The target, an Imm1 family immunity protein from Mesorhizobium: MSHPNFIVRAVIDDWHGNLLSDEEVLVPSIEVISDLVGLLNADDRTIVSLFGRNGSSLTIGGGGDRYIVFVSTPDENLWNLTSERSETEKNIVLKIGGQEGDFSTRQIIDRTLAMYAIRSFFTDGTLQPADRWEKQT

The starting design, a 65-residue minibinder: MDIRERLEIILGILFFSVDPETREEFKRLSKKALEELEKEIEKDPEEASIVFQRKIQEFLRELRR

Predicted structure:
């Protein structure tokens, strides 16, 4: 019996003006997930959502090496990934999900950290590195 | 992805774009928007896209107060 993948579904948005469509991949490999993240451009491809077998999900939004990353757990808690590389205190505007959001630099994650977190989530739904994840109440 | 999941995900990201003192109201408005979306789609599934767009704009208006 092969071990089932933890991530059962990945979805990326595709905007055409105000019309949203999705592309969905069932049981994606980590390479497919990496490719989907590579499509994010904070314009017409802005969100990748990864759904785990236990009901948790990881969402990465943004593009251009600037991402917002959060996890929703089955107990309805939100956890966000944070950066310690705040070189400016000015918020960053990103278009995500067809809407502009104004985010603190502490919440903006580069692709390297985002992919590290995604690989851990892909393996078994763990939140790594643990000291960079904050629970929101 | 169904339309309810889409709204939930978009609201989840936007949650991180508001000031901490606004986050509790954001959560309240988000639950309201999702519940209303579900009810309106049940009444008229053929208009789900229109309802989705209307709910986002209503939510943003209420959030700006």
């Amino acid at each position: 019996m092969s071990h089932p993948n933890f991530i059962v579904r990945a979805v990326i948005d595709d905007w055409h003006g105000n019309l949203l469509s999705d592309e969905e991949v069932l049981v994606p490999s980590i390479e497919v997930i990496s490719d989907l993240v590579g499509l994010l451009n904070a314009d017409d491809r802005t969100i990748v959502s990864l759904f785990g077998r236990n009901g948790s999900s990881l969402t990465i939004g943004g593009g251009g090496d600037r991402y917002i990353v959060f996890v929703s757990t089955p107990d309805e808690n939100l956890w966000n990934l944070t950066s310690e590389r705040s070189e400016t205190e000015k918020n960053i505007v990103l278009k995500i999900g067809g809407q502009e959001g104004d985010f603190s630099t502490r919440q903006i994650i580069d692709r390297t950290l985002a992919m590290y977190a995604i690989r851990s989530f892909f393996t078994d739904g763990t939140l790594q590195p643990a000291d960079r994840w904050e629970k929101q109440t | 992805m169904d339309i309810r999941e889409r709204l939930e995900i978009i609201l989840g990201i936007l949650f991180f774009s508001v000031d901490p003192e606004t986050r509790e109201e954001f959560k309240r408005l988000s639950k309201k928007a999702l519940e209303e979306l579900e009810k309106e789609i049940e009444k008229d599934p053929e208009e789900a896209s229109i309802v989705f767009q209307r709910k986002i704009q209503e939510f943003l208006r209420e959030l700006r107060r």

The site is made mostly of target strands. Binder helix 1 lies across a largely hydrophobic surface that includes target I47, F70, I96 and F103, with target R9, L20 and D22 near its beginning. Helix 2 reaches target Q136 and T137, and helix 3 meets target N18 and Q99. All structures and outcomes here are model predictions, not experimental findings.

Each mutant is compared with the parent sequence, meaning the best design so far. Replacements are always in the binder.

Q: What does R6L+L7Y do in helix 1?

A: This mutant outperforms the start in silico and becomes the parent sequence. Binder R6 gives up a salt bridge with target D22, but leucine keeps contact with target L20 and D22 and adds D13 and I47. Y7 reaches target W15 and L20, where L7 has no lasting partner. Broader nonpolar coverage plausibly outweighs the lost charge pair, though neither replacement is tested alone.

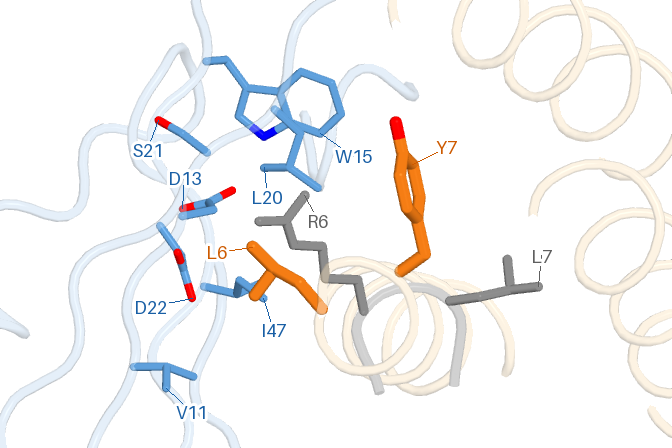
R6L+L7Y near target D13, W15, L20, D22 and I47, with old side chains gray, new ones orange and target residues blue. The close-ups each come from a single predicted structure, whose polar contacts are dashed; the text counts only contacts that most of the models share.

Q: How does F16L+P20K fare?

A: The calculation disfavors it. In helix 1, the smaller L16 keeps target F70, N80 and Q136 but trades F103 for L78. Position 20, in helix 2, stays clear of the target as either proline or lysine. The binder shifts, and its L6 loses target D13 and D22; either replacement could be responsible.

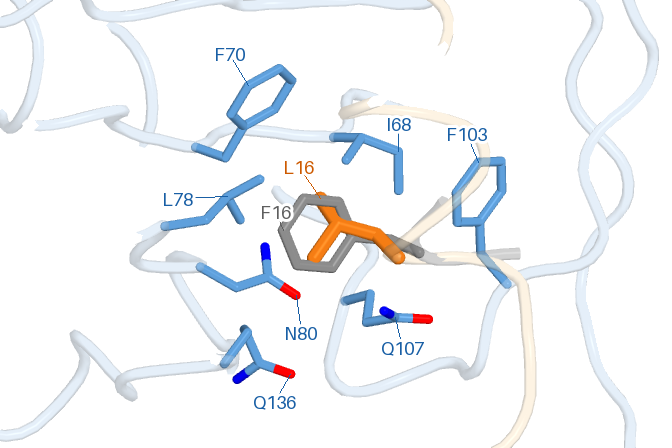
F16L among target F70, L78, N80, F103 and Q136.

Q: What happens with I9M+R23L?

A: By the model, it is far less likely to bind. Binder I9, in helix 1, rests against target I47, S49 and T59, while methionine keeps only I47. In helix 2, leucine cannot make the hydrogen bond that R23 gives to target Q136. The binder also moves on the target, and both losses may contribute.

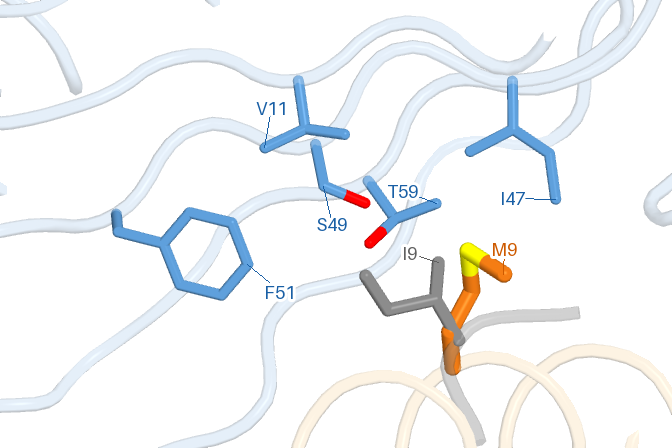
I9M beside target I47, S49, F51 and T59.

Q: And F16L+Q53H?

A: The two designs are about level by the score, so the parent sequence stays. Binder L16 loses target F103 but retains the backbone hydrogen bond to Q107. In helix 3, H53 exchanges glutamine's side-chain hydrogen bonds to target G97 and Q99 for contact with W15 and G98. Gains and losses appear to balance.

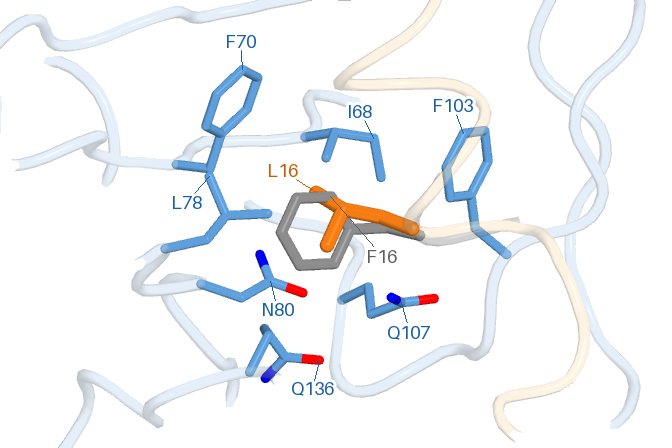
F16L with target F70, N80, F103, Q107 and Q136.

Q: What comes of E46Q+R64A in helix 3?

A: The calculation sees little difference, and neither is kept. Binder Q46 lies against target L19 just as glutamate does. A64 loses arginine's hydrogen bond to the target E100 backbone and its contact with D102, which suggests that these interactions at the helix end are dispensable.

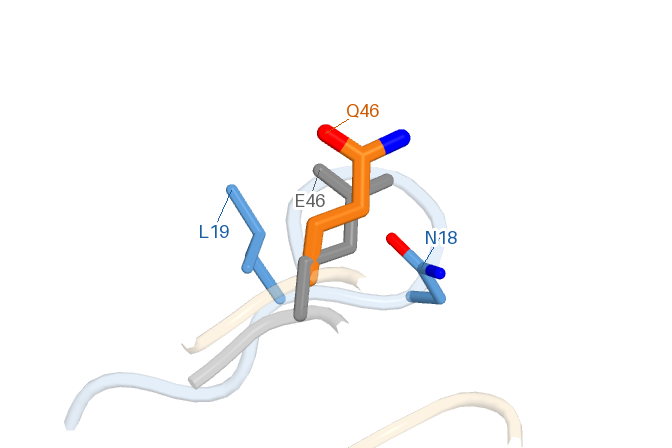
E46Q next to target N18 and L19.

Q: How does G12N+F16L+Q53H compare?

A: It is superior by the score, and all three replacements enter the parent sequence. Since F16L+Q53H alone changes little, the gain points to G12N, at least in this combination. In helix 1, binder G12 only grazes target F70, whereas asparagine meets both F70 and L78, probably filling space that glycine leaves empty. Binder L16 again loses target F103, and H53 sits against target W15, G98 and Q99 while hydrogen bonding to the G97 backbone.

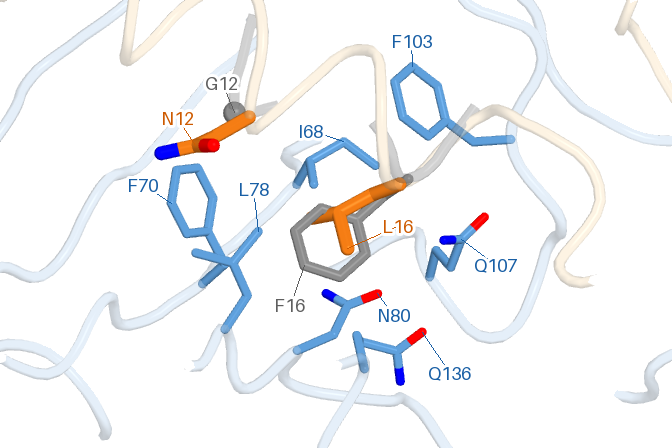
G12N+F16L near target F70, L78, N80 and F103.

Q: What is the effect of E5I+F15H+I56A?

A: The mutant underperforms in silico. In helix 1, I5 keeps target F51 but cannot form glutamate's salt bridge with target R9. H15 gives up phenylalanine's contacts with target L78 and T137 and only brushes Q136. In helix 3, A56 still meets target Q99, so the helix 1 losses seem the likelier causes.

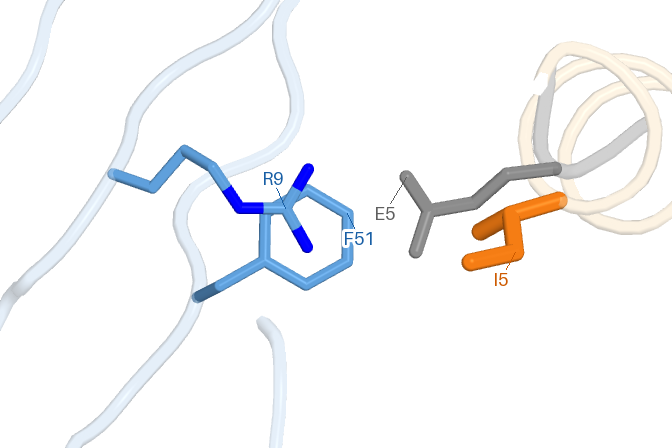
E5I beside target R9 and F51.

Q: What about L6E+P45S?

A: It is disfavored by the calculation. Binder E6 loses leucine's contacts with target V11 and D13 and puts a negative charge close to target D22, where repulsion is a reasonable explanation. In helix 3, S45 also drops proline's contact with target L19, which may add to the cost.

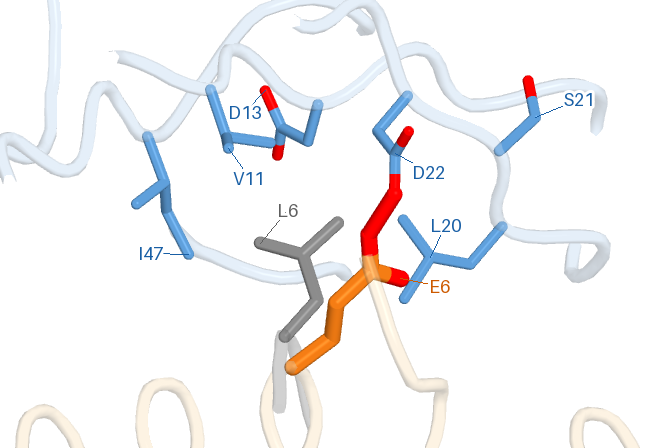
L6E among target V11, D13, L20 and D22.

Q: Where does S17A+E62A stand?

A: It roughly ties with the parent sequence in silico and is not adopted. In helix 1, A17 meets target G101, D102 and F103 as serine does, so the hydroxyl seems unnecessary here. Position 62, in helix 3, does not engage the target in either form.

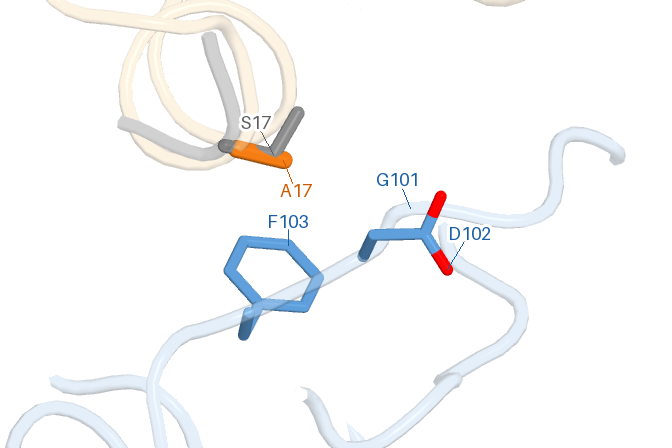
S17A with target G101, D102 and F103.

Q: What follows from I3Q+R65H?

A: The model finds it about as likely to bind, leaving the parent sequence unchanged. Early in helix 1, Q3 swaps isoleucine's contacts with target L20 and S21 for a hydrogen bond to the L20 backbone, apparently an even trade. The binder's terminal residue, 65, has no regular partner before or after.

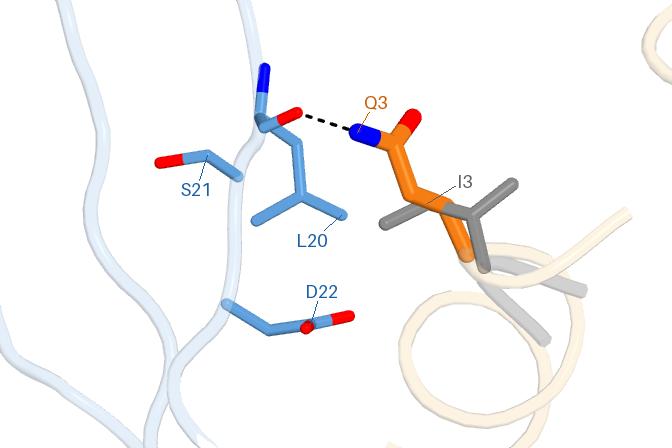
I3Q alongside target L20, S21 and D22.

Q: How does L6F+Q57K turn out?

A: This one is inferior by the score. Binder F6 reaches target W15 and I47 but leaves V11 and D22, and nearby binder I3 loses target L20 and S21. The bulkier ring may disturb the seating of helix 1. Position 57, in helix 3, only skims target Q99 with either side chain.

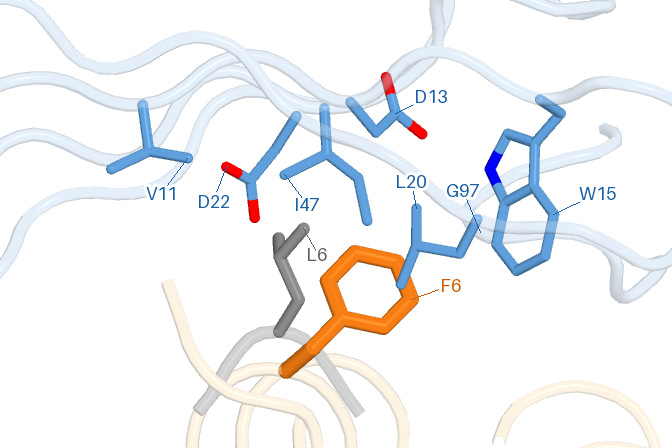
L6F amid target V11, D13, W15, L20, D22 and I47.

Q: What does E5L+L14R do?

A: It makes binding less likely, by the model. Binder L5 keeps target F51 but forfeits the R9 salt bridge, as isoleucine does. Farther along helix 1, L14's contact with target Q99 gives way to arginine's glancing approach to Q99 and E100. The binder changes position, and the two effects cannot be separated.

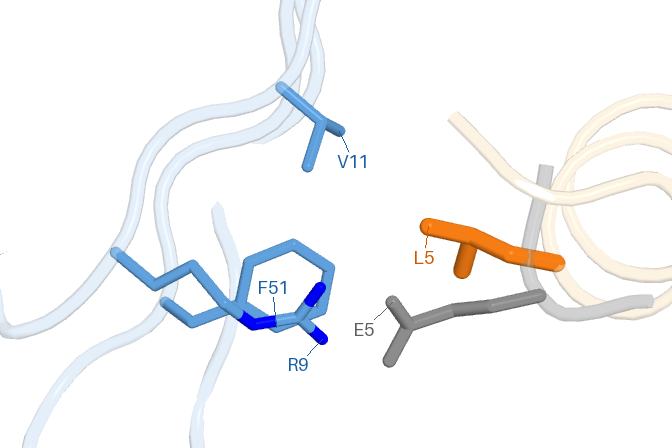
E5L near target R9, V11 and F51.

Q: And E8K+E40I?

A: The calculation favors it, and both replacements join the parent sequence. Neither position 8 in helix 1 nor position 40 in helix 2 holds a target contact, before or after. Elsewhere, binder S49 gains target L19 and a hydrogen bond to the L20 backbone, while binder I13 trades target I47 for I68. Direct contacts do not explain the gain; a less negative binder may suit the site's acidic residues, or the helices may settle differently.

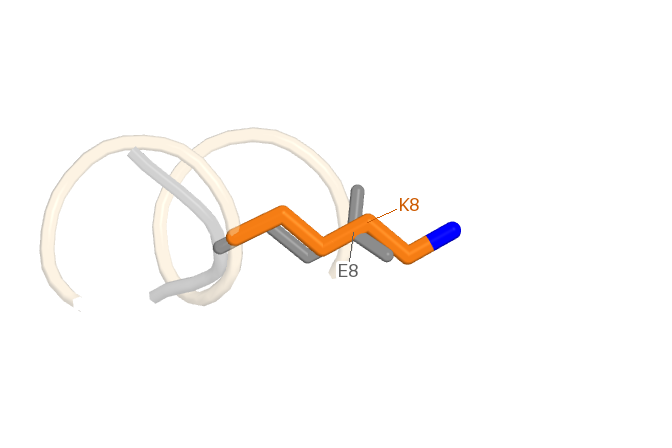
E8K, with no target residue close enough to be drawn.

Q: How does E5L+L6Y+I13L fare in helix 1?

A: It underperforms by a wide margin in silico. The salt bridge from position 5 to target R9 disappears again. Y6 adds a hydrogen bond to target D13, yet its neighbor Y7 loses target L20. L13 keeps target F70 and I96 but exchanges I68 for F103. Binder S49 also lets go of target L19 and L20. No single replacement can be blamed.

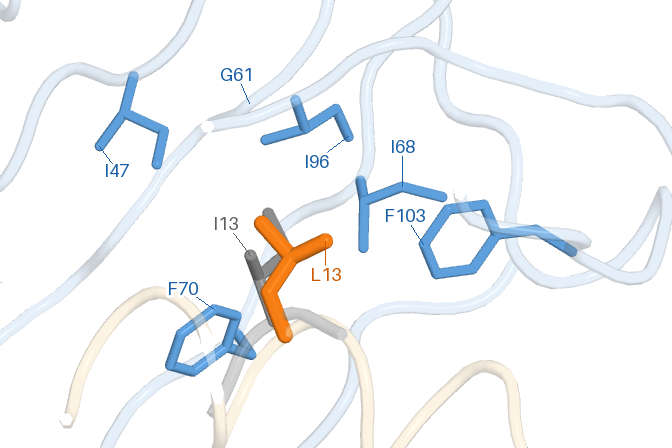
I13L among target I68, F70, I96 and F103.

Q: What happens with S17A+R54E?

A: The calculation strongly disfavors it. Binder A17 keeps target G101 and F103 but loses D102. Position 54, in helix 3, has no target partner either way, though binder E46 and S49 lose links to target L19 and N18, respectively. Because S17A is tolerated in an earlier mutant, suspicion falls on the charge reversal at 54, perhaps acting through helix placement or overall charge.

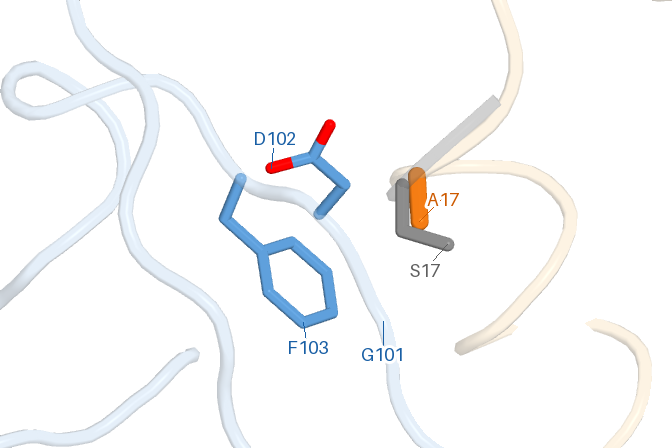
S17A beside target G101, D102 and F103.

Q: What is the result of I41A+E42K in helix 2?

A: By the score, it is inferior to the parent sequence. Neither position engages the target, although binder R64 loses its hydrogen bond to the target E100 backbone. That bond looks dispensable in the R64A mutant, so the contacts explain little. Shortening I41 might weaken the binder's own core.

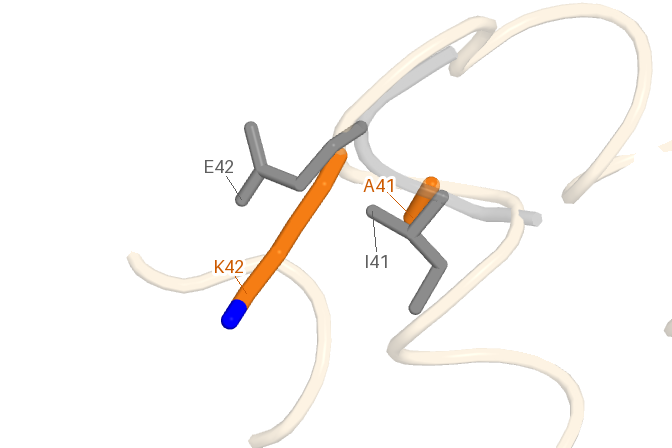
I41A+E42K, with no target residue near enough to show.

Q: How does V51R+R54E compare?

A: It underperforms in silico. Both helix 3 positions remain off the interface, while binder H53, between them, loses target W15 and gains a hydrogen bond to Q99. Both mutants carrying R54E fall behind, which hints at an indirect role for R54 without isolating it.

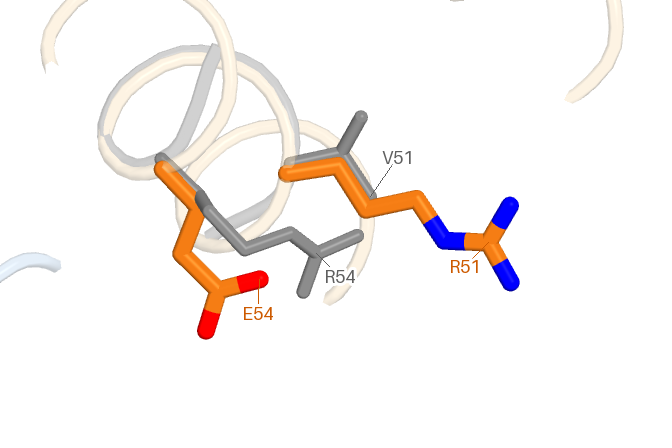
V51R+R54E, with no target residue within drawing range.

Q: What about I13K+I50Y?

A: The model rates it much less likely to bind. Binder K13 retains target I68, F70 and I96, adds F103, and hydrogen bonds to the backbone of I96 and Q99. Yet it brings a charge into a hydrophobic patch, and stripping water from that charge probably costs more than the new bonds return. In helix 3, Y50 keeps target N18 but loses L19, which may also matter.

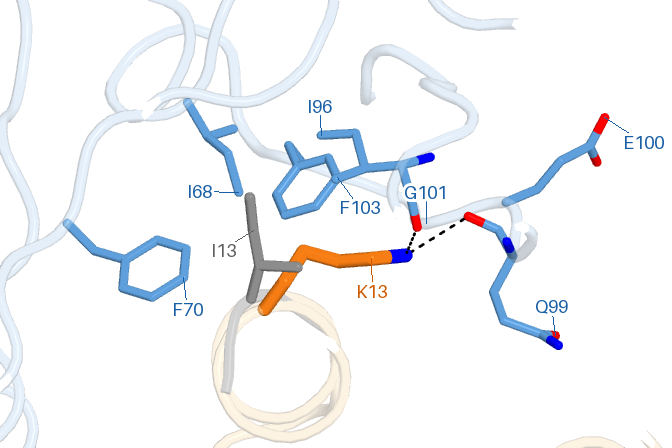
I13K surrounded by target I68, F70, I96, Q99 and F103.

The best design overall carries R6L+L7Y+E8K+G12N+F16L+E40I+Q53H. It far outperforms the start in silico, and its interface is predicted with confidence.

Its sequence: MDIRELYKIILNILFLSVDPETREEFKRLSKKALEELEKIIEKDPEEASIVFHRKIQEFLRELRR

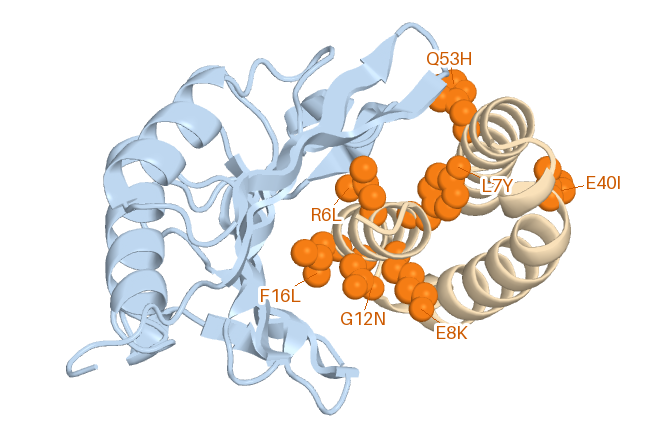
The final complex, with the target pale blue, the binder pale orange and side chains that differ from the start as orange spheres.

Against this target, the predictions favor a mostly nonpolar face on helix 1. Binder I9 covers target I47, F51 and T59, I13 meets target I68, F70 and I96, and L14 and F15 reach target Q99 and L78, respectively. Asparagine is preferred to glycine at 12, beside target F70 and L78. Leucine at 6 and tyrosine at 7 together suit the surface around target L20, and glutamate at 5 pairs with target R9. Position 16 appears to accept leucine or phenylalanine, and a small residue fits at 17.

Helix 3 supplies a second contact strip, with binder S49 and I50 at target N18 and L19, and H53 at target W15 and G98. Binder positions 3, 46, 62, 64 and 65 look tolerant of the replacements tried.

The calculations disfavor mutants with an acidic or aromatic residue at 6, a nonpolar residue at 5, methionine at 9, or lysine or leucine at 13, although each comes with other replacements. Away from the interface, they favor K8 with I40, and keeping I41, E42 and R54.